Student: The target is an ankyrin repeat domain-containing protein from a Bacteroidota bacterium, with this sequence: MVHIFVGKAHSDMEIVKELLSEHPTLLNAAHDWNFGDFETALGAASHVGYKELARYLLDQGAQANIFTAALFGKIEIVRPMLEAFPLTLHAKGPHGFTLLHHAEQGGEDAAEVLEYLRSLGATETKVKLY

The starting minibinder is: QELSEEEKKELFDELALEEKEEQGLTDEQYQEFYNKIYKLLFEENFDLKIVQNPETGNEYLYFGGFIIKYLQ

Predicted starting complex, target first:
């Protein structure tokens, strides 16, 4: 069930809503795509730039993360996290998608975050997990 | 693995103190650091969880989707 739910979170908000209504425990469930490549539904929606679905999941109480914050351009979240934990700049998101990738998927809303990440030296949008 | 509010507060306080020592923070820097991560955890609902590698038994502390500490 988690595999299907997370998979659909890349592209199909209606199926995600249906599955979540039937199985509320899926909200924060993570799927292992192998070798520790864990992804939640929020993570899936985030790296593909599916903001409407990501917003919906957050409204349902999904646990937040730094990659989703970058997607939505939340500089008030991204800056303190990187100040507190500077190595977050190199954090590996689902499938190896970086903070820079998520900020790019955020479009104009994430322009400030994108500039901030670049000012710290971020250049890669996807990295190897292993 | 989900933590109670009390467990989150205890883990958070331990984390903050360890980072103060590891980064060599002044008291003022520590207070700013503490306020930042407190808001992320309790206002922004960042995940805080312990994940165990089933093969090795090693434990990792995730905060906001990032491994911030290797436990054990």
């Amino acid at each position: 069930m988690v595999h299907i739910f997370v998979g659909k979170a890349h592209s199909d908000m209606e199926i995600v809503k249906e599955l979540l209504s039937e199985h509320p425990t899926l909200l924060n469930a993570a799927h292992d795509w192998n070798f520790g490549d864990f992804e939640t539904a929020l993570g899936a929606a985030s790296h593909v730039g599916y903001k409407e679905l990501a917003r919906y999941l957050l409204d349902q109480g999904a646990q937040a993360n730094i990659f989703t914050a970058a997607l939505f351009g939340k500089i008030e979240i991204v800056r303190p996290m990187l100040e507190a934990f500077p190595l977050t700049l190199h954090a590996k998101g689902p499938h190896g998608f970086t903070l820079l990738h998520h900020a790019e998927q955020g479009g104009e809303d994430a322009a400030e975050v994108l500039e901030y990440l670049r000012s710290l030296g971020a250049t890669e949008t996807k990295v190897k997990l292993y | 693995q989900e933590l109670s509010e009390e467990e989150k507060k205890e883990l958070f306080d331990e984390l903050a103190l360890e980072e103060k020592e590891e980064q060599g923070l002044t008291d003022e820097q520590y207070q700013e650091f503490y306020n930042k991560i407190y808001k992320l955890l309790f206002e922004e609902n960042f995940d805080l969880k312990i994940v165990q590698n089933p093969e090795t038994g090693n434990e990792y502390l995730y905060f906001g989707g990032f491994i911030i500490k290797y436990l054990q």

Tutor: Every structure and binding effect we discuss is computed, and none is measured.

Student: The first step is V51P, in the binder's first strand. What does Val51 touch?

Tutor: It has no consistent target contact. The mutation is predicted to destabilize the complex severely, leaving no reliable binding mode, so the starting design stays the running best. Proline lacks a backbone NH and probably disrupts the strand.

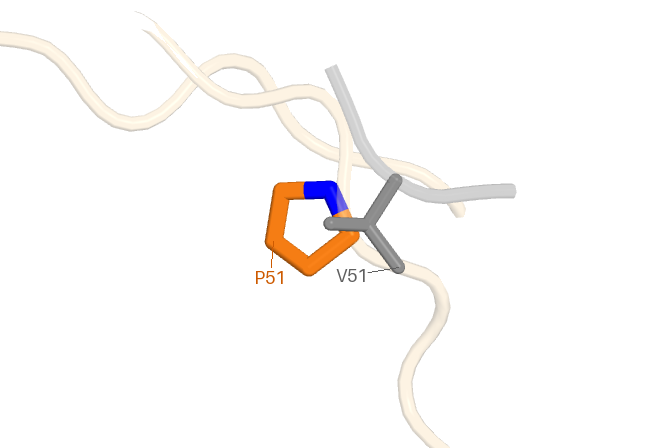
V51P is overlaid on the earlier pose, with the old side chain gray and the new one orange; target residues, blue in these close-ups, are too distant to appear. Dashes in these pictures mark polar contacts in a single prediction; the description keeps to bonds found in a majority of the models.

Student: What about F66L, in the third strand?

Tutor: Phe66 rests against the target's Met81, Leu87, Thr88 and Ala91. The change is computed to be roughly neutral and is not kept. Leucine gives up Leu87 but reaches the target's Ile66 and Phe67, so this hydrophobic patch seems not to require a ring.

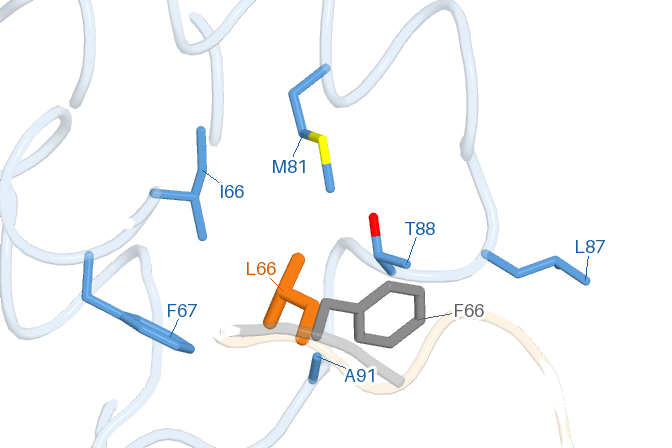
F66L is shown with target residues Ile66, Phe67, Met81, Leu87, Thr88 and Ala91.

Student: And F46Y, in the loop after the second helix?

Tutor: Phe46 nestles among the target's Ala64, Asn65, Ile66, Ile77 and Met81. Tyrosine is computed to be highly unfavorable, so phenylalanine stays. The variant has no dependable placement, perhaps because the added hydroxyl finds neither room nor a partner in this largely nonpolar pocket.

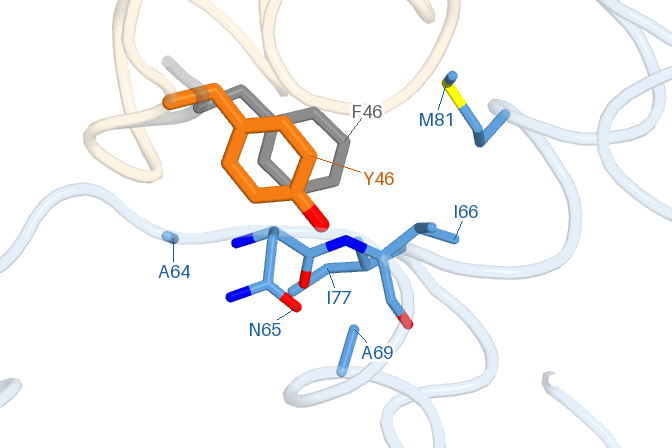
F46Y is overlaid on the earlier pose near target Ala64, Asn65, Ile66, Ile77 and Met81.

Student: What does D47E do, one position along?

Tutor: Asp47 touches the target's Gln63 and forms a backbone-to-backbone hydrogen bond with Ala64. The mutation is predicted to stabilize the complex, and this variant becomes the running best. Glutamate keeps the same contacts. Its extra length may sit better against Gln63, but the contacts alone don't explain the gain.

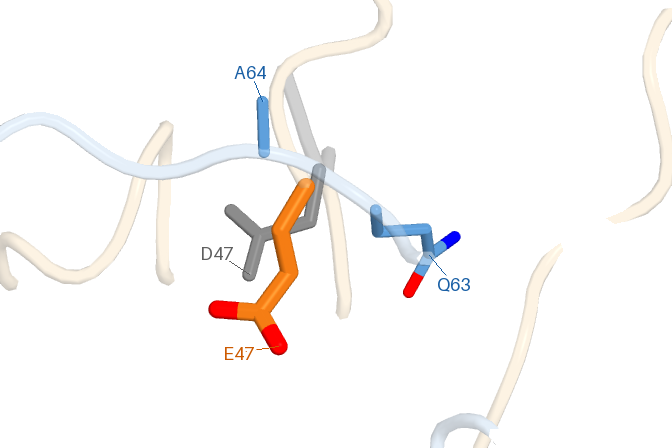
D47E is shown with target Gln63 and Ala64.

Student: How does L15M fare, in the first helix?

Tutor: Leu15 only grazes the target's Phe85. Methionine is computed to be favorable and joins Glu47 in the running best. It also just brushes Phe85, while the binder's Lys36 loses its close packing against the target's Glu83. Neither observation accounts for the improvement.

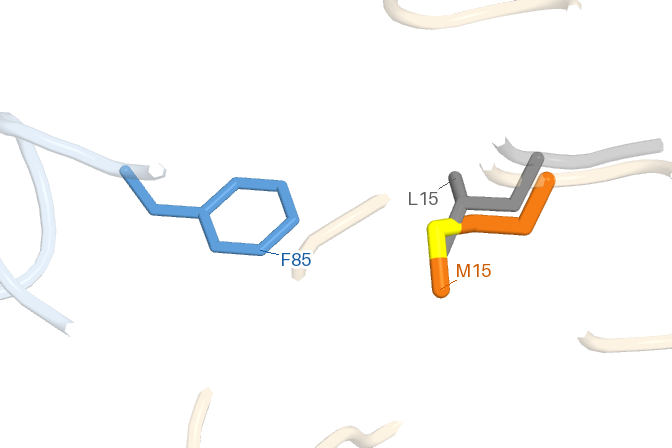
L15M is shown with target Phe85.

Student: Next is Y60W, in the second strand.

Tutor: Tyr60 makes no lasting contact with the target. A large destabilization of the complex is predicted, and tyrosine is retained. No convincing bound arrangement emerges; the bulkier ring may disturb the binder's own packing.

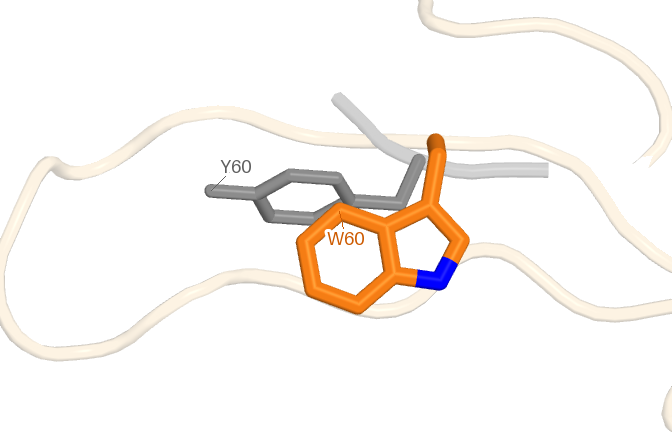
Y60W is overlaid on the earlier pose, with no target residue near enough to draw.

Student: And I67Q, in the third strand?

Tutor: Ile67 has no regular target contact either. This mutation is predicted to stabilize the complex and is carried forward. Glutamine stays off the target too, but the binder's Pro54 now meets the target's Gly36 and Phe38, while the binder's Glu2 loses a hydrogen bond to the target's Asn28. The benefit may be indirect, through a shift in how the binder sits.

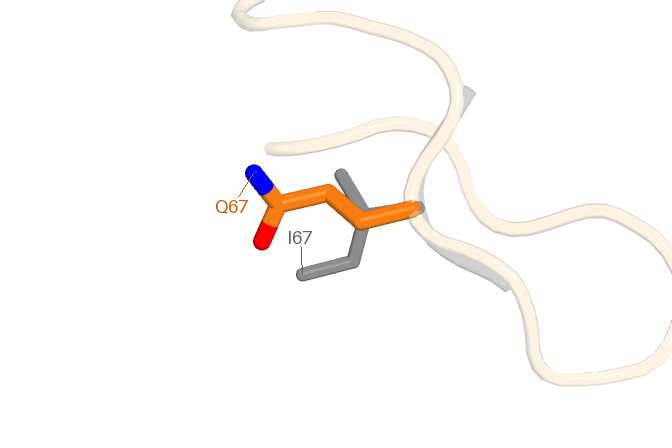
I67Q is shown with no target residue near enough to draw.

Student: What happens with I37E, in the second helix?

Tutor: Ile37 leans on the target's Phe85. Glutamate is computed to be very unfavorable and is discarded. The model cannot place this variant with confidence, plausibly because burying a charge against an aromatic ring costs hydration and offers little in return.

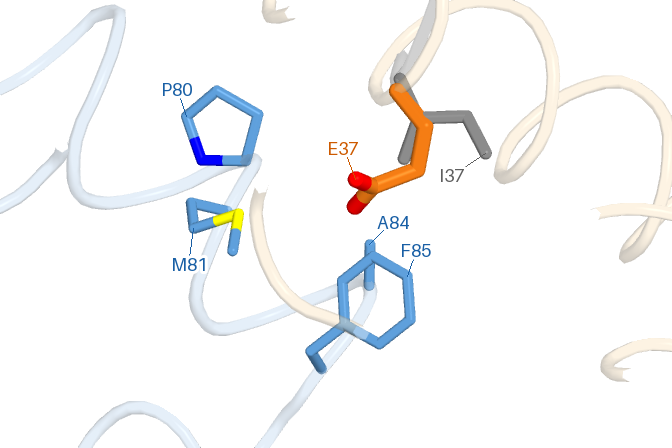
I37E is overlaid on the earlier pose near target Pro80, Met81, Ala84 and Phe85.

Student: Then G64V, in the loop between the second and third strands?

Tutor: The binder's Gly64 hydrogen-bonds to the target's Ile66, backbone to backbone. Valine is predicted to destabilize the complex greatly, so glycine remains. There is no reliable pose to inspect, but a branched side chain could block that close approach or strain the turn.

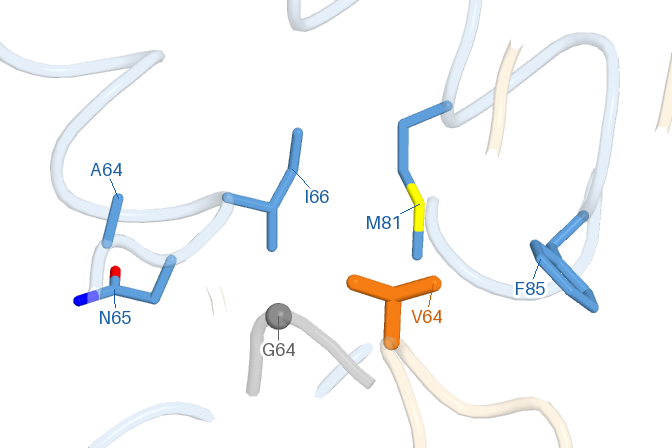
G64V is overlaid on the earlier pose near target Ala64, Asn65, Ile66, Met81 and Phe85.

Student: How about L40M, in the second helix?

Tutor: Leu40 lies against the target's Ile77 and Met81. The swap is computed to be strongly unfavorable, and the running best is unchanged. No binding mode is clear. Since methionine is also hydrophobic, leucine's branched shape may be what matters.

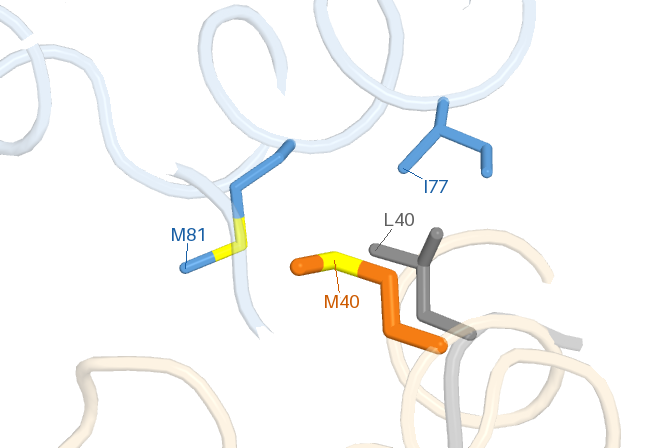
L40M is overlaid on the earlier pose near target Ile77 and Met81.

Student: What does N45G do, in the loop after that helix?

Tutor: In the running best, Asn45 hydrogen-bonds to the backbone of the target's Gly61 and Ala62, and its own backbone pairs with Ala64. Glycine is predicted to destabilize the complex sharply and is dropped. The placement becomes uncertain, probably because the side-chain bonds vanish and the loop loosens.

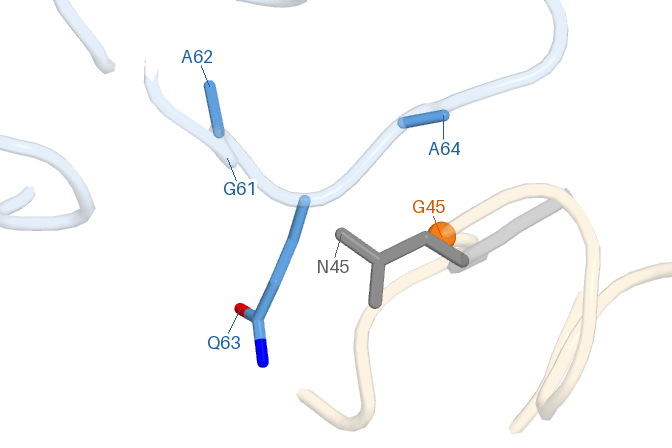
N45G is overlaid on the earlier pose near target Gly61, Ala62, Gln63 and Ala64.

Student: And E19D, in the first helix?

Tutor: Glu19 lies against the target's Phe85. Aspartate is computed to be highly unfavorable, so Glu19 stays. The shorter side chain has no stable target contact, the binder's Gln23 loses its hydrogen bond to the target's Ala84 backbone, and Pro54 leaves the target's Phe38. With charge unchanged, lost reach or aspartate's weaker helix preference is the likely cause.

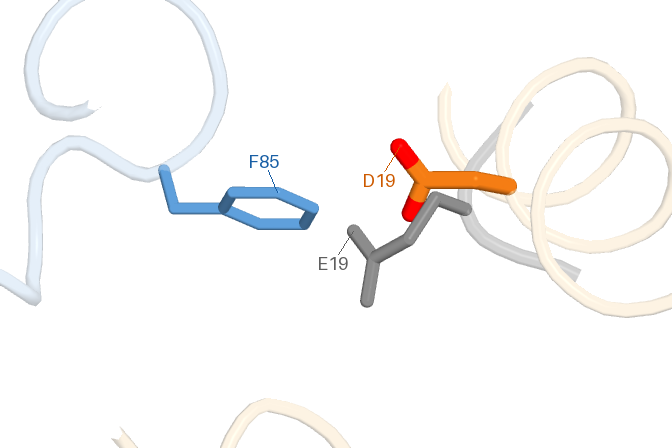
E19D is shown with target Phe85.

Student: What about N45E?

Tutor: This again replaces the asparagine bonded to the target's backbone at Gly61, Ala62 and Ala64. The prediction is a large destabilization of the complex, and Asn45 is kept. No trustworthy pose appears. Like glycine, glutamate lacks a side-chain hydrogen-bond donor, which suggests that the target's backbone carbonyls need one here.

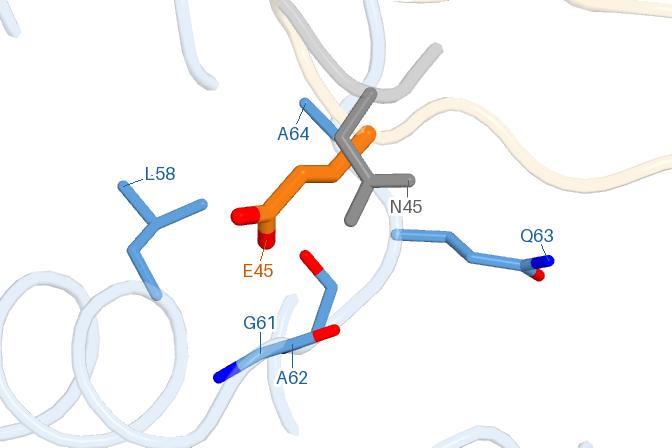
N45E is overlaid on the earlier pose near target Leu58, Gly61, Ala62, Gln63 and Ala64.

Student: And L40Y?

Tutor: That exchanges the leucine on the target's Ile77 and Met81 for an aromatic residue. It is computed to be very unfavorable, with no well-defined complex, and is set aside. Together with methionine, it suggests a snug site that suits leucine's shape better than longer side chains.

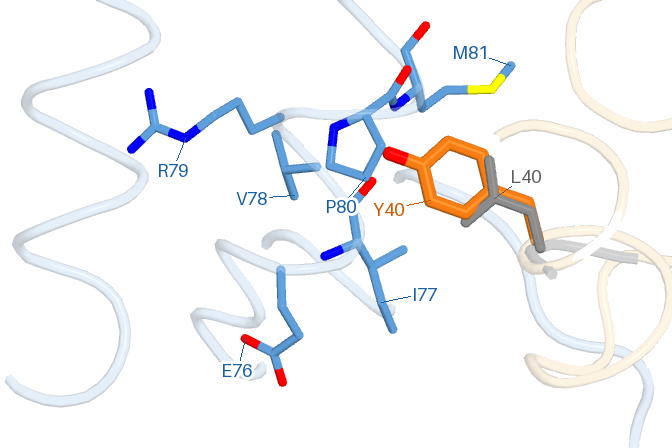
L40Y is overlaid on the earlier pose near target Glu76, Ile77, Pro80 and Met81.

Student: How does I37L turn out?

Tutor: It replaces the isoleucine on the target's Phe85. Predicted stability is essentially unchanged, so Ile37 stays. Leucine touches Phe85 and Ala84, and the binder's Glu2 regains its bond to the target's Asn28. However, the binder's Phe63 loses Phe85, and Phe66 loses Ala91. Given the glutamate result, nonpolar character seems to matter more here than branching.

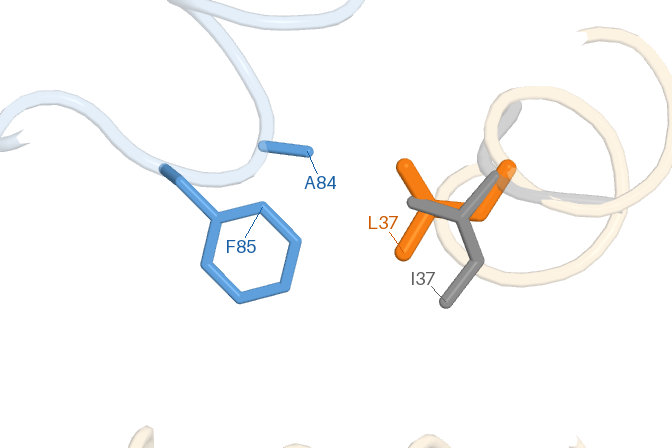
I37L is shown with target Ala84 and Phe85.

Student: What of E2T, near the binder's N-terminus?

Tutor: Glu2 only skims the target's Asn28. The mutation is computed to make little difference and is not adopted. Threonine has no persistent contact, suggesting that this peripheral interaction contributes little.

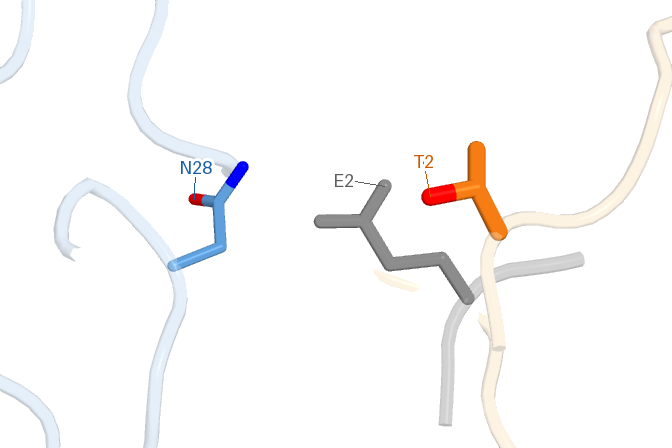
E2T is shown with target Asn28.

Student: And F33L, in the second helix?

Tutor: Phe33 covers the target's Ala84 and Phe85. Leucine is predicted to destabilize the complex substantially, so the running best stands. It touches the target's Glu83 and Ala84 but misses Phe85, and losing that contact between aromatic rings is the likely cost.

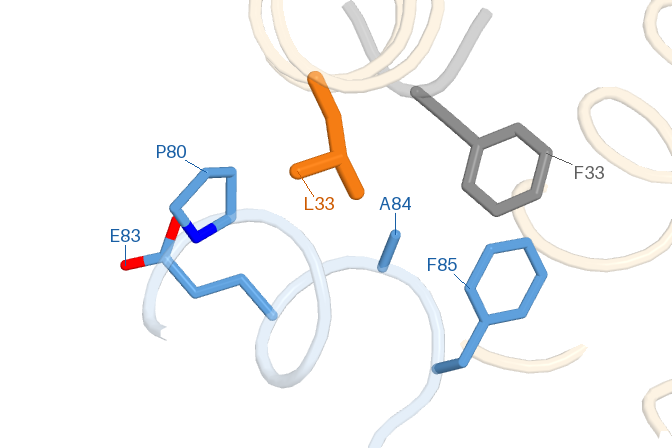
F33L is shown with target Pro80, Glu83, Ala84 and Phe85.

Student: Which design is best overall?

Tutor: The one carrying D47E, L15M and I67Q. It is computed to be far more favorable than the start, and its interface is modelled with confidence: QELSEEEKKELFDEMALEEKEEQGLTDEQYQEFYNKIYKLLFEENFELKIVQNPETGNEYLYFGGFQIKYLQ

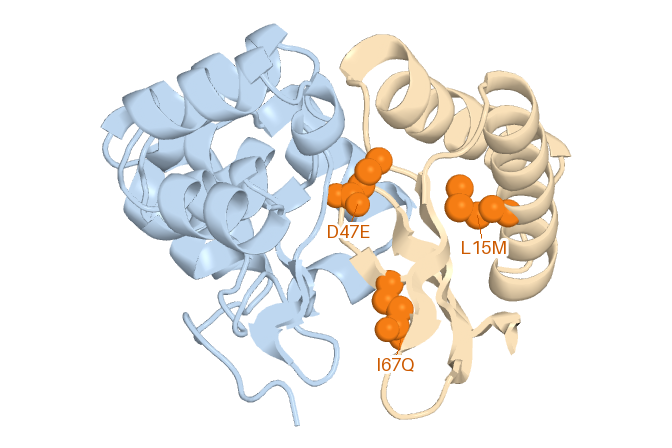
The whole final complex shows the target in pale blue, the binder in pale orange and the changed side chains as orange spheres.

Student: What does this target want from a binder?

Tutor: The predictions favor close-fitting nonpolar cover for the target's Ile77, Met81 and Phe85. On the binder, that means phenylalanine at 33 and 46, leucine at 40, isoleucine or leucine at 37, and phenylalanine or leucine at 66. Glutamate at 19 also reaches Phe85, as do Phe63 and Ile68, though those two are untested.

They also favor hydrogen bonds to the target's backbone at Gly61, Ala62, Ala64 and Ile66, supplied by the binder's Asn45, Glu47 and Gly64. At the margins, methionine at 15 and glutamine at 67 are preferred for less clear reasons.

The changes to avoid, by these predictions, are charge at 37, longer side chains at 40, a hydroxyl at 46, shorter side chains at 19 or 33, and loss of Asn45 or Gly64. Proline at 51 and tryptophan at 60 are disfavored too, probably because the binder's strands must hold their shape to present this interface.